The starting design is a 94-residue helical minibinder against a four-helix bundle protein from the Microgenomates group.

Target sequence: MQKLVSGYRNLIVWKEAKKLTVLVYELTEKFPRSEDFALKGQMRRAAVSIMSQMAEGWLRRSSKDKLRYLEIAEGSLLELESQGEVAREVKYWNENDYLRFDSQRAKVGYLLFRYKSKIGR

Starting design: DEEEEEEELDKEEADLFVEADLKVAKLFGKSGVDVARARRRFRFFFLRYFQEYLEESDDDEEDFDDTLAAFRSLLKIAIKELKELAKELQKKKK

Backbone model:
């Protein structure tokens, strides 16, 4: 019983979403303090939400419910993508920072796509 | 053990996908093309092609090895398509 509840921790997509979240915390640390409750807080919330929605979906029994939560996770990932572009455009991130962020975000996006493709069958 | 093999395949696919995405960044970083846009287009082409493969494929006896081979082939095709698109856009700059 306890294993089944926490089984989402073994999902590769969840592990990579965790890495993305940690990276977002690292890369937003240098944001001006004026962003603490704006872009910085919003990006960190969006990243954490991806992980939370995956964990929530894991507990659902129906494929339809699982997919609903994964689609919410994808929405948070798209939100984060847009916010990362803002961080680049306002020069909080140099090109290397943006490339690190967007590569890990793309990896999570791929793994979400793949995980959904297995559930939708 | 079948679930473990699927996780290892997904992990390998994800690593290869990121590797290809970084190649696109390197390929277009020298050309003056917007690298972020090139990477988004690469990802769009690849995911579309791979989705079609998954929908059409018979997942019987050729599941893991054949899937990875198709994955690698479609990565190359997506990069080729992107290069051709970039050439056409550069022609129209005149």
């Amino acid at each position: 019983m306890q294993k089944l509840v926490s089984g989402y921790r073994n999902l590769i997509v969840w592990k990579e979403a965790k890495k993305l979240t940690v990276l977002v915390y690292e890369l937003t640390e240098k944001f001006p303090r004026s962003e603490d409750f704006a872009l910085k807080g919003q990006m960190r919330r969006a990243a954490v939400s991806i992980m939370s929605q995956m964990a929530e979906g894991w507990l659902r029994r129906s494929s339809k419910d699982k997919l609903r939560y994964l689609e919410i996770a994808e929405g948070s990932l798209l939100e984060l993508e847009s916010q990362g572009e803002v961080a680049r455009e306002v020069k909080y991130w140099n090109e290397n920072d943006y490339l690190r962020f967007d590569s890990q975000r793309a990896k999570v996006g791929y793994l979400l796509f793949r995980y959904k493709s297995k559930i939708g069958r | 053990d079948e679930e473990e093999e699927e996780e290892e395949l997904d992990k390998e696919e994800a690593d290869l996908f990121v590797e290809a995405d970084l190649k696109v960044a390197k390929l277009f970083g020298k050309s003056g093309v917007d690298v972020a846009r090139a990477r988004r287009r690469f990802r769009f082409f690849f995911l579309r092609y791979f989705q079609e493969y998954l929908e059409e494929s018979d997942d019987d006896e050729e599941d893991f090895d054949d899937t990875l081979a198709a994955f690698r082939s479609l990565l190359k095709i997506a990069i080729k398509e992107l290069k051709e698109l970039a050439k056409e856009l550069q022609k129209k700059k005149k």

The binder's first two helices lie along the target's C-terminal helix. Binder Phe17, Phe46, Leu47, Phe50 and, from helix 3, Phe71 gather around target Tyr110, while salt bridges reach target Asp102, Lys107, Arg114 and Lys118. All structures and the effects of all sequence changes are inferred from computational predictions, not measured.

Each design alters the parent sequence, meaning the best binder so far. Residues belong to the binder unless marked as the target's.

## Design 1

E7V+R39L+Q51V makes three polar positions hydrophobic. Glu7 hydrogen-bonds to the backbone of target Ile12, Arg39 pairs with target Asp102, and Gln51 rests on target Phe113. Predicted binding is greatly reduced, and no reliable pose emerges. Aliphatic side chains can supply neither the hydrogen bond nor the salt bridge, which may explain the loss.

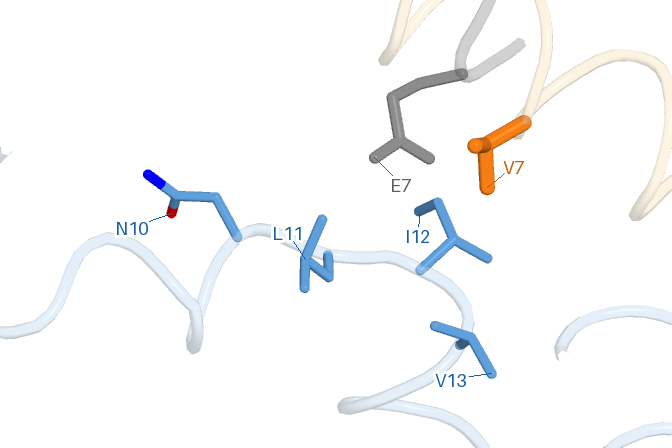
E7V beside target Asn10, Leu11 and Ile12, with the old side chain gray, the new one orange and target residues blue. Throughout, dashed lines are the polar contacts of just the one model drawn; the discussion ignores those that don't recur across predictions.

## Design 2

In D10Q+R39T+R43S, neutral residues replace Asp10, which pairs with target Lys118, and two helix 2 arginines that share target Asp102. The modelled interface deteriorates sharply, leaving the binder's placement uncertain. Depriving that target carboxylate of both partners is a plausible cause.

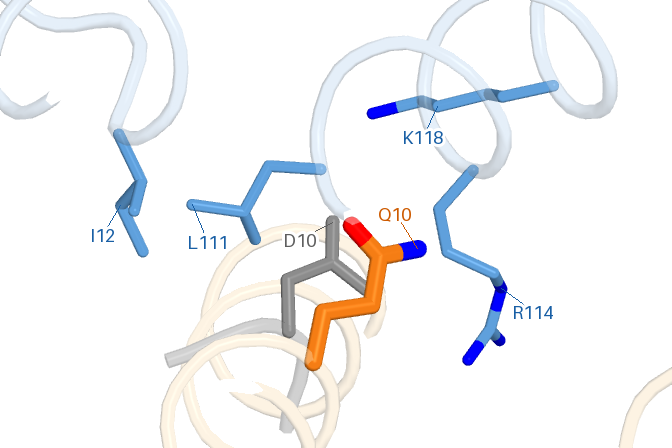
D10Q near target Leu111, Arg114 and Lys118.

## Design 3

V18R+R39Y+R43Y+L54Y changes the same arginines, along with Val18, which touches target Lys107, and Leu54, which lies against target Phe113 and Arg114. Predicted binding is severely reduced, with no dependable arrangement of the chains. The tyrosines cannot form salt bridges, and Arg18 may be repelled by the target lysine.

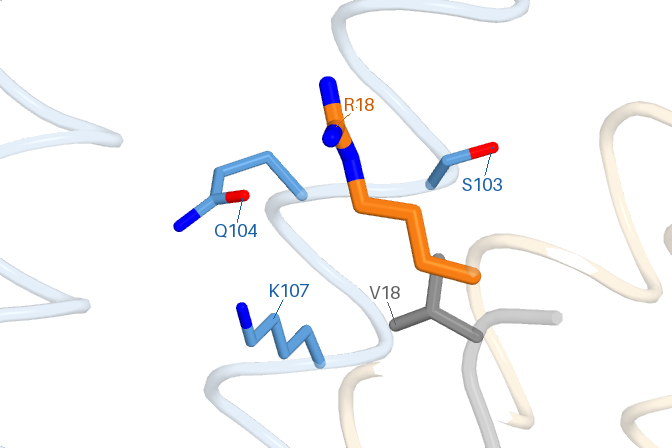
V18R with target Ser103, Gln104 and Lys107.

## Design 4

L22Q+F46Y+D59S alters Leu22 against target Leu99, Phe46 against target Tyr110, and the loop residue Asp59, which grazes target Arg121. The modelled interface deteriorates so far that its geometry is unclear. An added hydroxyl at position 46 may suit the hydrophobic cluster poorly, though the three effects cannot be separated.

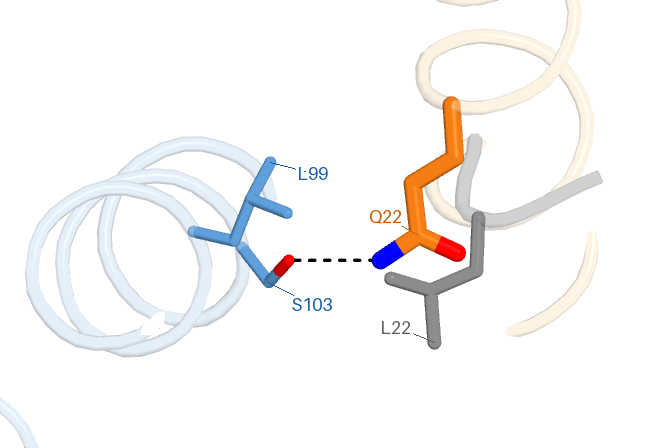
L22Q next to target Leu99 and Ser103.

## Design 5

E7K+D15N+F17M+L47I reverses the charge beside target Ile12 and neutralizes Asp15, the partner of target Lys107. It also reshapes Phe17 and Leu47, both on target Tyr110. A large reduction in predicted binding follows, without a credible pose. Losing a salt bridge while disturbing the packing around the tyrosine could account for it.

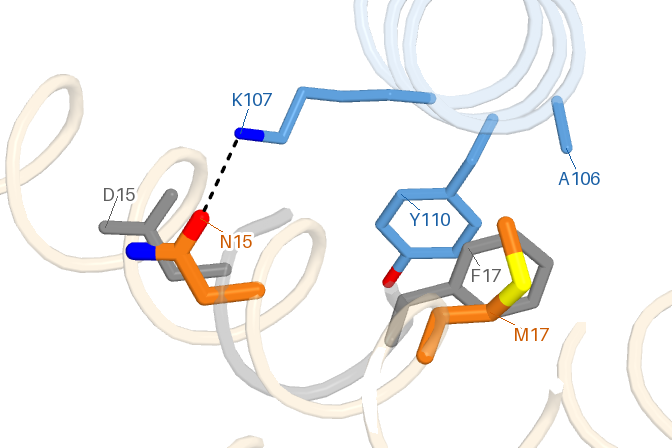
F17M and D15N facing target Ala106, Lys107 and Tyr110.

## Design 6

D15Y+A36E+R43Q+F71T removes the charges that link Asp15 to target Lys107 and Arg43 to target Asp102. Ala36 just reaches target Arg88, and Phe71 contacts target Tyr110. The modelled interface deteriorates markedly, and the binder has no settled position. Besides the lost charge pairs, a small threonine may leave a gap in the aromatic cluster.

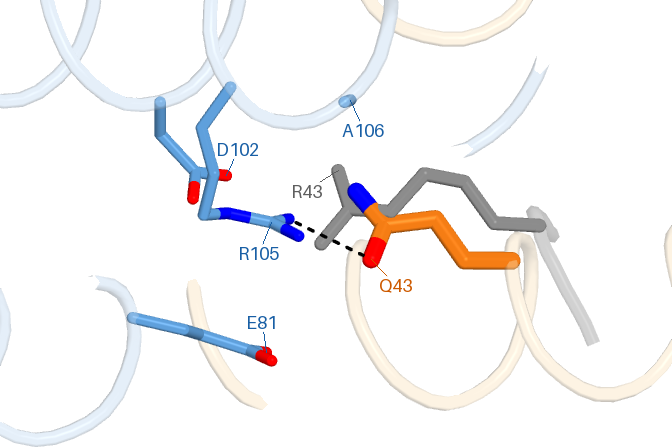
R43Q among target Glu81, Asp102 and Arg105.

## Design 7

E7Y+A14Y+F17Y+L54F enlarges four interface residues. Glu7 meets target Ile12, Ala14 target Lys107 and Leu111, Phe17 target Ala106 and Tyr110, and Leu54 target Phe113 and Arg114. Predicted binding is heavily reduced, and new contacts cannot be assigned. Crowding is a likely factor, especially where tyrosine replaces a closely packed alanine.

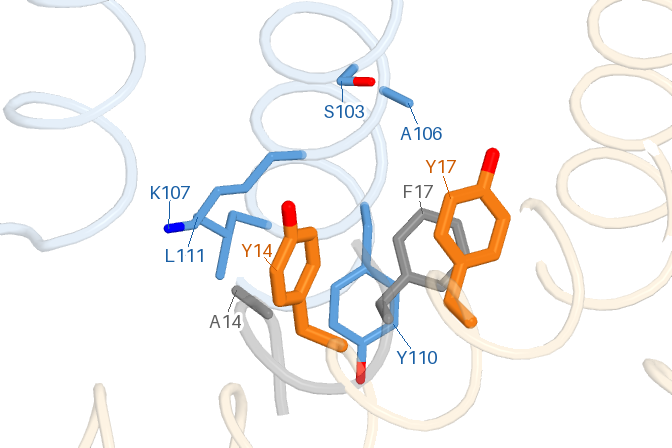
A14Y and F17Y against target Ala106, Lys107, Tyr110 and Leu111.

## Design 8

E7Q+A25H+E88K converts Glu7, hydrogen-bonded to the backbone of target Ile12, to its amide. Ala25 and Glu88 have no consistent target contact. The modelled interface improves, and this design becomes the parent sequence.

Gln7 keeps the original bond, adds one to the backbone of target Asn10, and lies against target Leu11 and Ile12. His25 hydrogen-bonds to target Glu95 and touches target Leu99, while Ala14 loses contact with target Lys107. An amide can donate as well as accept hydrogen bonds, which probably suits this stretch of backbone, but the gain could come from either end of helix 1 or from the distant Lys88.

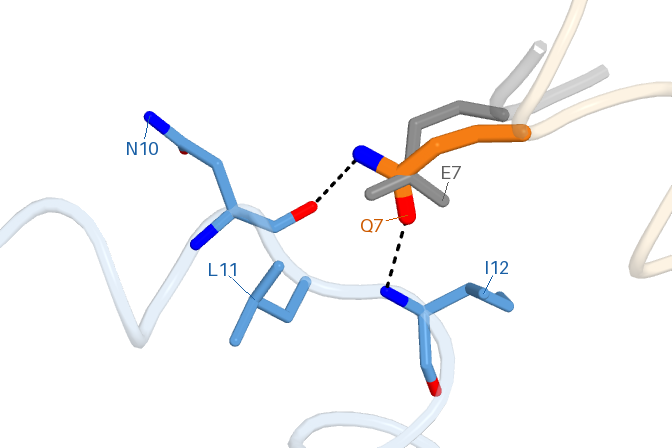
E7Q alongside target Asn10, Leu11 and Ile12.

## Design 9

Among the sites of G29V+F50L+A70E, only Phe50 steadily engages the target, at its Tyr110, Phe113 and Arg114. Predicted binding is essentially unchanged, so the parent sequence is kept. Leu50 retains both aromatic partners but loses the arginine, and Val29 and Glu70 form no lasting contacts. Leucine apparently fills enough of this hydrophobic site.

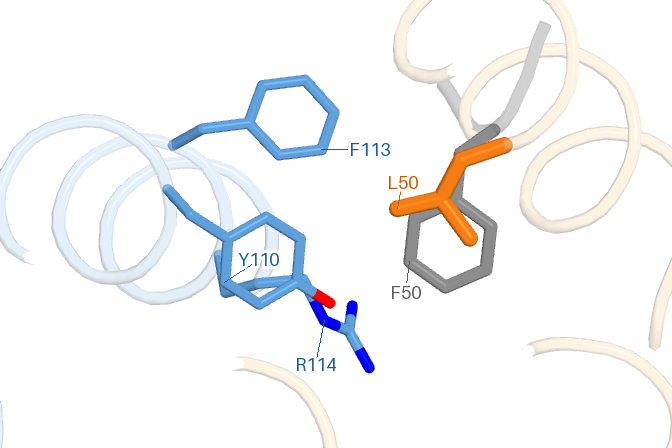
F50L with target Tyr110, Phe113 and Arg114.

## Design 10

R40H+F50I+D58S revisits Phe50 and replaces Arg40, which pairs with target Glu85 in the parent sequence. Asp58 has no regular partner. The modelled interface deteriorates. Ile50 reaches only target Phe113, His40 loses the salt bridge, and Asp59 loses one to target Arg121. Beta-branched isoleucine may fit less well than leucine, although the missing charge pairs could matter as much.

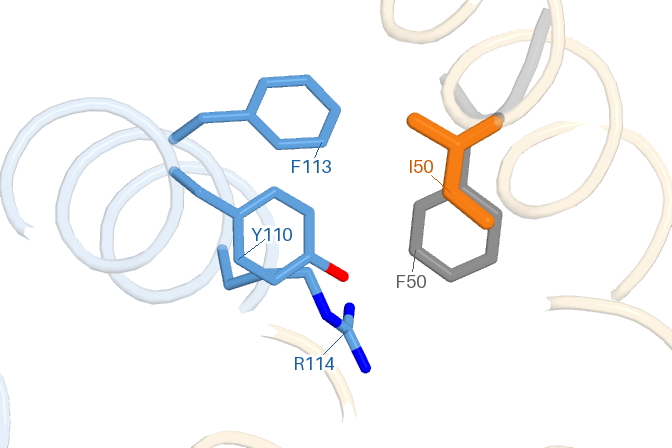
F50I near target Tyr110, Phe113 and Arg114.

## Design 11

E13Q+R39N+R43D changes three charged residues. Glu13 hydrogen-bonds to target Tyr110 and pairs with target Arg114. Both arginines pair with target Asp102, and Arg43 also bridges to target Glu81 while lying near target Arg105. Predicted binding is reduced.

Gln13 and Asn39 hydrogen-bond to target Tyr110 and Asp102 respectively, and Asp43 pairs with target Arg105. Contacts elsewhere are both gained and lost. The new interactions seem insufficient to offset the original salt bridges.

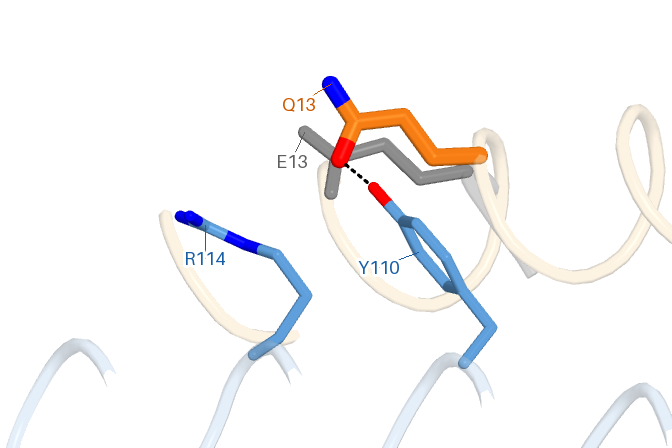
E13Q beside target Tyr110 and Arg114.

## Design 12

K11I+A36Q+F71L affects Lys11 on target Ile12, Ala36 at the edge of target Arg88, and Phe71 on target Tyr110. Here the modelled interface deteriorates. Ile11 preserves its contact, and Gln36 meets target Arg88 and hydrogen-bonds to target Tyr98. However, Leu71 scarcely reaches target Tyr110, and Leu47 loses it too. Looser packing around that ring probably outweighs the additions.

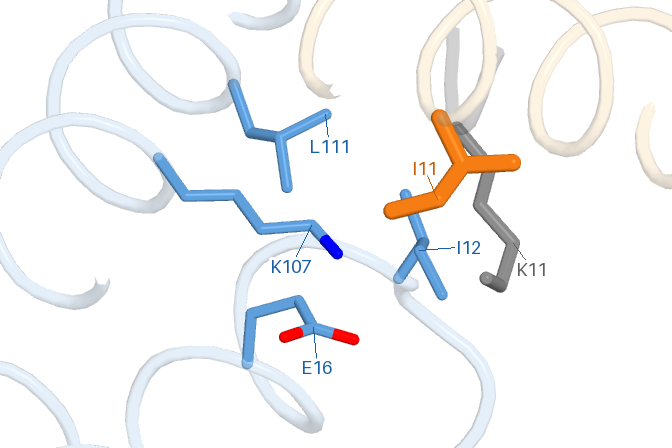
K11I with target Ile12, Glu16, Lys107 and Leu111.

## Design 13

D10Q+D21F+F44K+E52K replaces two helix 1 aspartates: Asp10 pairs with target Arg114 and Lys118, whereas Asp21 sits near the like-charged target Asp102. Phe44 and Glu52 lack steady target contacts. Predicted binding is improved, and all four substitutions enter the parent sequence.

Phe21 lies against target Asp102 and Ala106, and Gln10 against target Arg114. Arg39 adds packing with target Asp102 as Arg43 loses its salt bridge there. Exchanging repulsion for packing at position 21 is a plausible benefit, though it is not isolated. The presence of D10Q also suggests that the arginine substitutions are the larger liability in design 2.

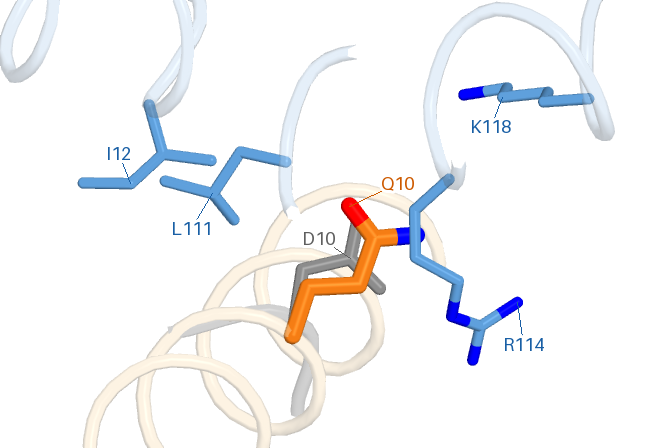
D10Q and target Ile12, Leu111, Arg114 and Lys118.

## Design 14

E13N+F21Y+F46Y+E55Q shortens and neutralizes Glu13, the partner of target Tyr110 and Arg114. It adds hydroxyls to Phe21, on target Asp102 and Ala106, and Phe46, now only brushing target Tyr110. Glu55 has no stable contact. The modelled interface deteriorates drastically, with no trustworthy pose. Asn13 may fall short of its partners, and F46Y, shared with design 4, is again a suspect.

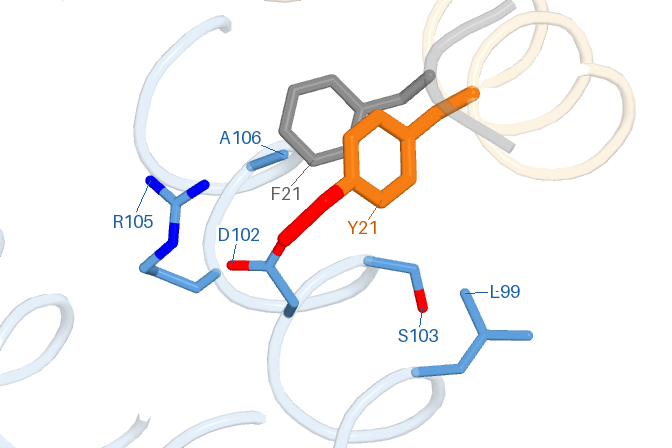
F21Y near target Asp102, Ser103 and Ala106.

## Design 15

E3R+E6A+E55L replaces the unengaged Glu55 and two N-terminal glutamates, both paired with target Lys118 in the parent sequence. Predicted binding is strongly reduced, and the complex is poorly defined. With Asp10 already gone, this end of helix 1 may depend on its remaining acids to complement the basic target surface.

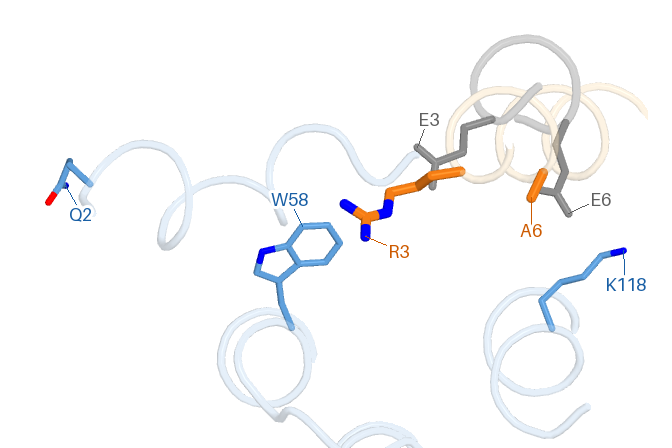
E3R and E6A with target Gln2, Trp58 and Lys118.

## Design 16

E6S+E13Q+R39W neutralizes the salt-bridge partners of target Lys118, Arg114 and Asp102, respectively. The modelled interface deteriorates greatly. Ser6 hardly reaches the lysine and Trp39 finds no steady partner, although Gln13 hydrogen-bonds to target Tyr110 and Arg114. Phe50 also loses contact with that arginine. As in design 11, neutral hydrogen bonds appear unable to make up for several lost charge pairs.

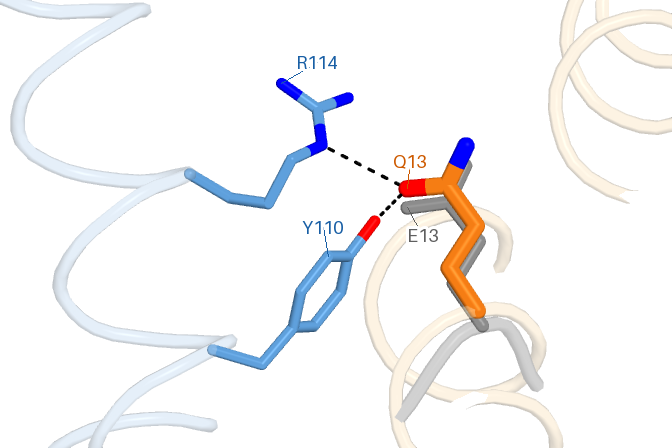
E13Q facing target Tyr110 and Arg114.

## Design 17

R39N+R40N+L47A trims helix 2, where Arg39 and Arg40 pair with target Asp102 and Glu85, and Leu47 contacts target Tyr110 and Phe113. Predicted binding is reduced by a wide margin, with no clear docking geometry. The helix probably loses electrostatic and hydrophobic support together.

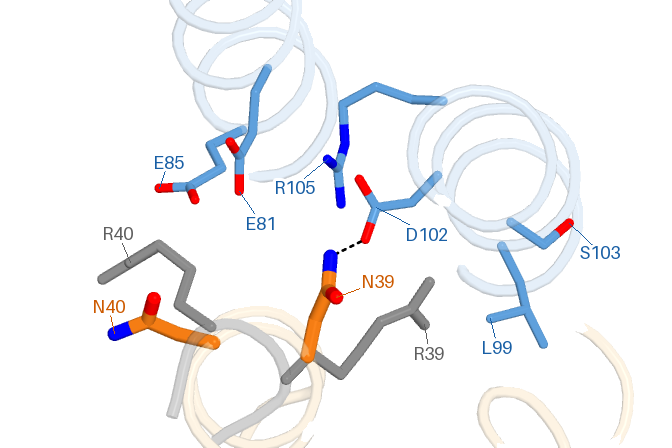
R39N and R40N near target Glu81, Glu85 and Asp102.

## Design 18

L9P+E13A+R40A changes Leu9, which skims target Arg114, and truncates Glu13, on target Tyr110 and Arg114, and Arg40, on target Glu85. The modelled interface deteriorates severely, and the binder cannot be placed with confidence. Alanines cannot maintain the polar contacts, and proline may also distort helix 1.

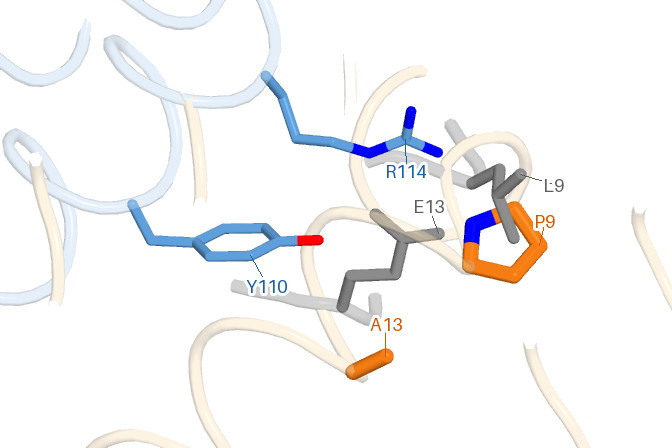
E13A and L9P, overlaid on the pose of the parent sequence, with target Tyr110 and Arg114.

## Design 19

L22E+D59E+A78T puts a charge in place of Leu22, which touches target Leu99, and lengthens Asp59, in marginal contact with target Arg121. Ala78 has no persistent partner. Predicted binding is greatly improved, and the substitutions are carried forward.

Glu22 hydrogen-bonds to target Ser103, Glu59 rests against target Arg121, and Thr78 stays unengaged. Around the start of helix 2, Asp34 now pairs with target Arg88, Val35 meets target Leu99, and Ala36 meets target Tyr98. Gln7, Phe17 and His25 lose their contacts with target Asn10, Ala106 and Leu99, respectively. A small shift of the binder may underlie the gain, but no single substitution can be credited. Glutamine at position 22 accompanies a loss in design 4, so either the charge matters or the other substitutions there dominate.

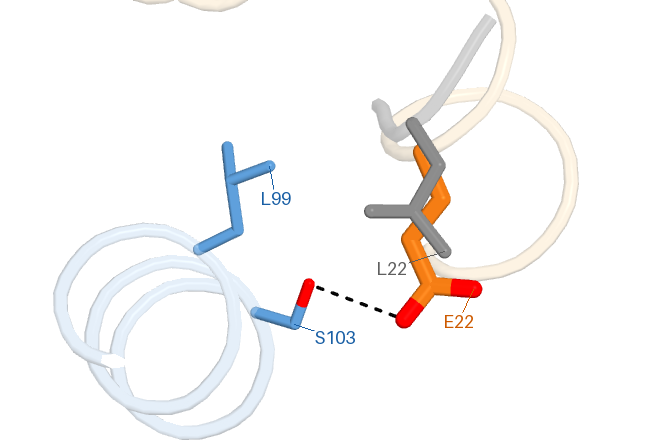
L22E beside target Leu99 and Ser103.

## The resulting binder

Design 19 is the best overall, with a confidently modelled interface that is much improved over the start. It carries E7Q+D10Q+D21F+L22E+A25H+F44K+E52K+D59E+A78T+E88K.

Final sequence: DEEEEEQELQKEEADLFVEAFEKVHKLFGKSGVDVARARRRFRKFFLRYFQKYLEESDEDEEDFDDTLAAFRSLLKITIKELKELAKKLQKKKK

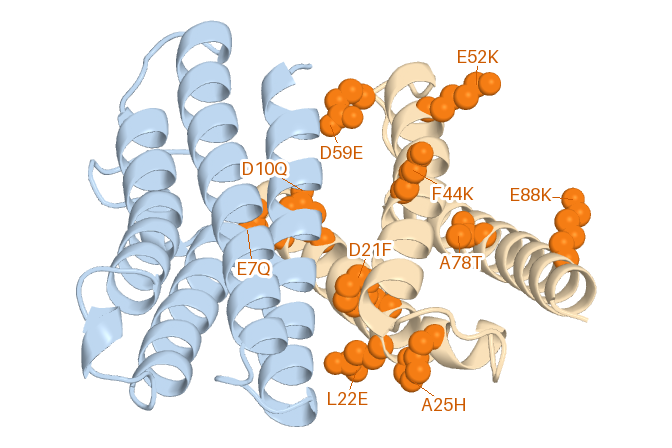
The final complex, with the target pale blue, the binder pale orange and side chains that differ from the start as orange spheres.

## What the target wants from a binder

The predictions favor a hydrophobic center around target Tyr110 and Phe113, formed by Phe17, Leu47, Phe50, Leu54 and Phe71, with a small Ala14 alongside. Leucine appears tolerable at position 50.

Around this center, they favor complementary charges. Glu6, Glu13 and Asp15 face target Lys118, Arg114 and Lys107, while Arg39, Arg40 and Arg43 face target Asp102, Glu85 and Glu81. At the margins, the favored designs have glutamine at position 7 for the target backbone, phenylalanine at 21 against target Asp102 and Ala106, and glutamates at 22 and 59 reaching target Ser103 and Arg121.

The predictions disfavor removing the helix 2 arginines or the acids at positions 6, 13 and 15, shrinking Leu47 or Phe71, placing tyrosine at 14 or 46, and putting proline in helix 1. Because every design changes several residues, these preferences are better supported as patterns than as rules for single positions.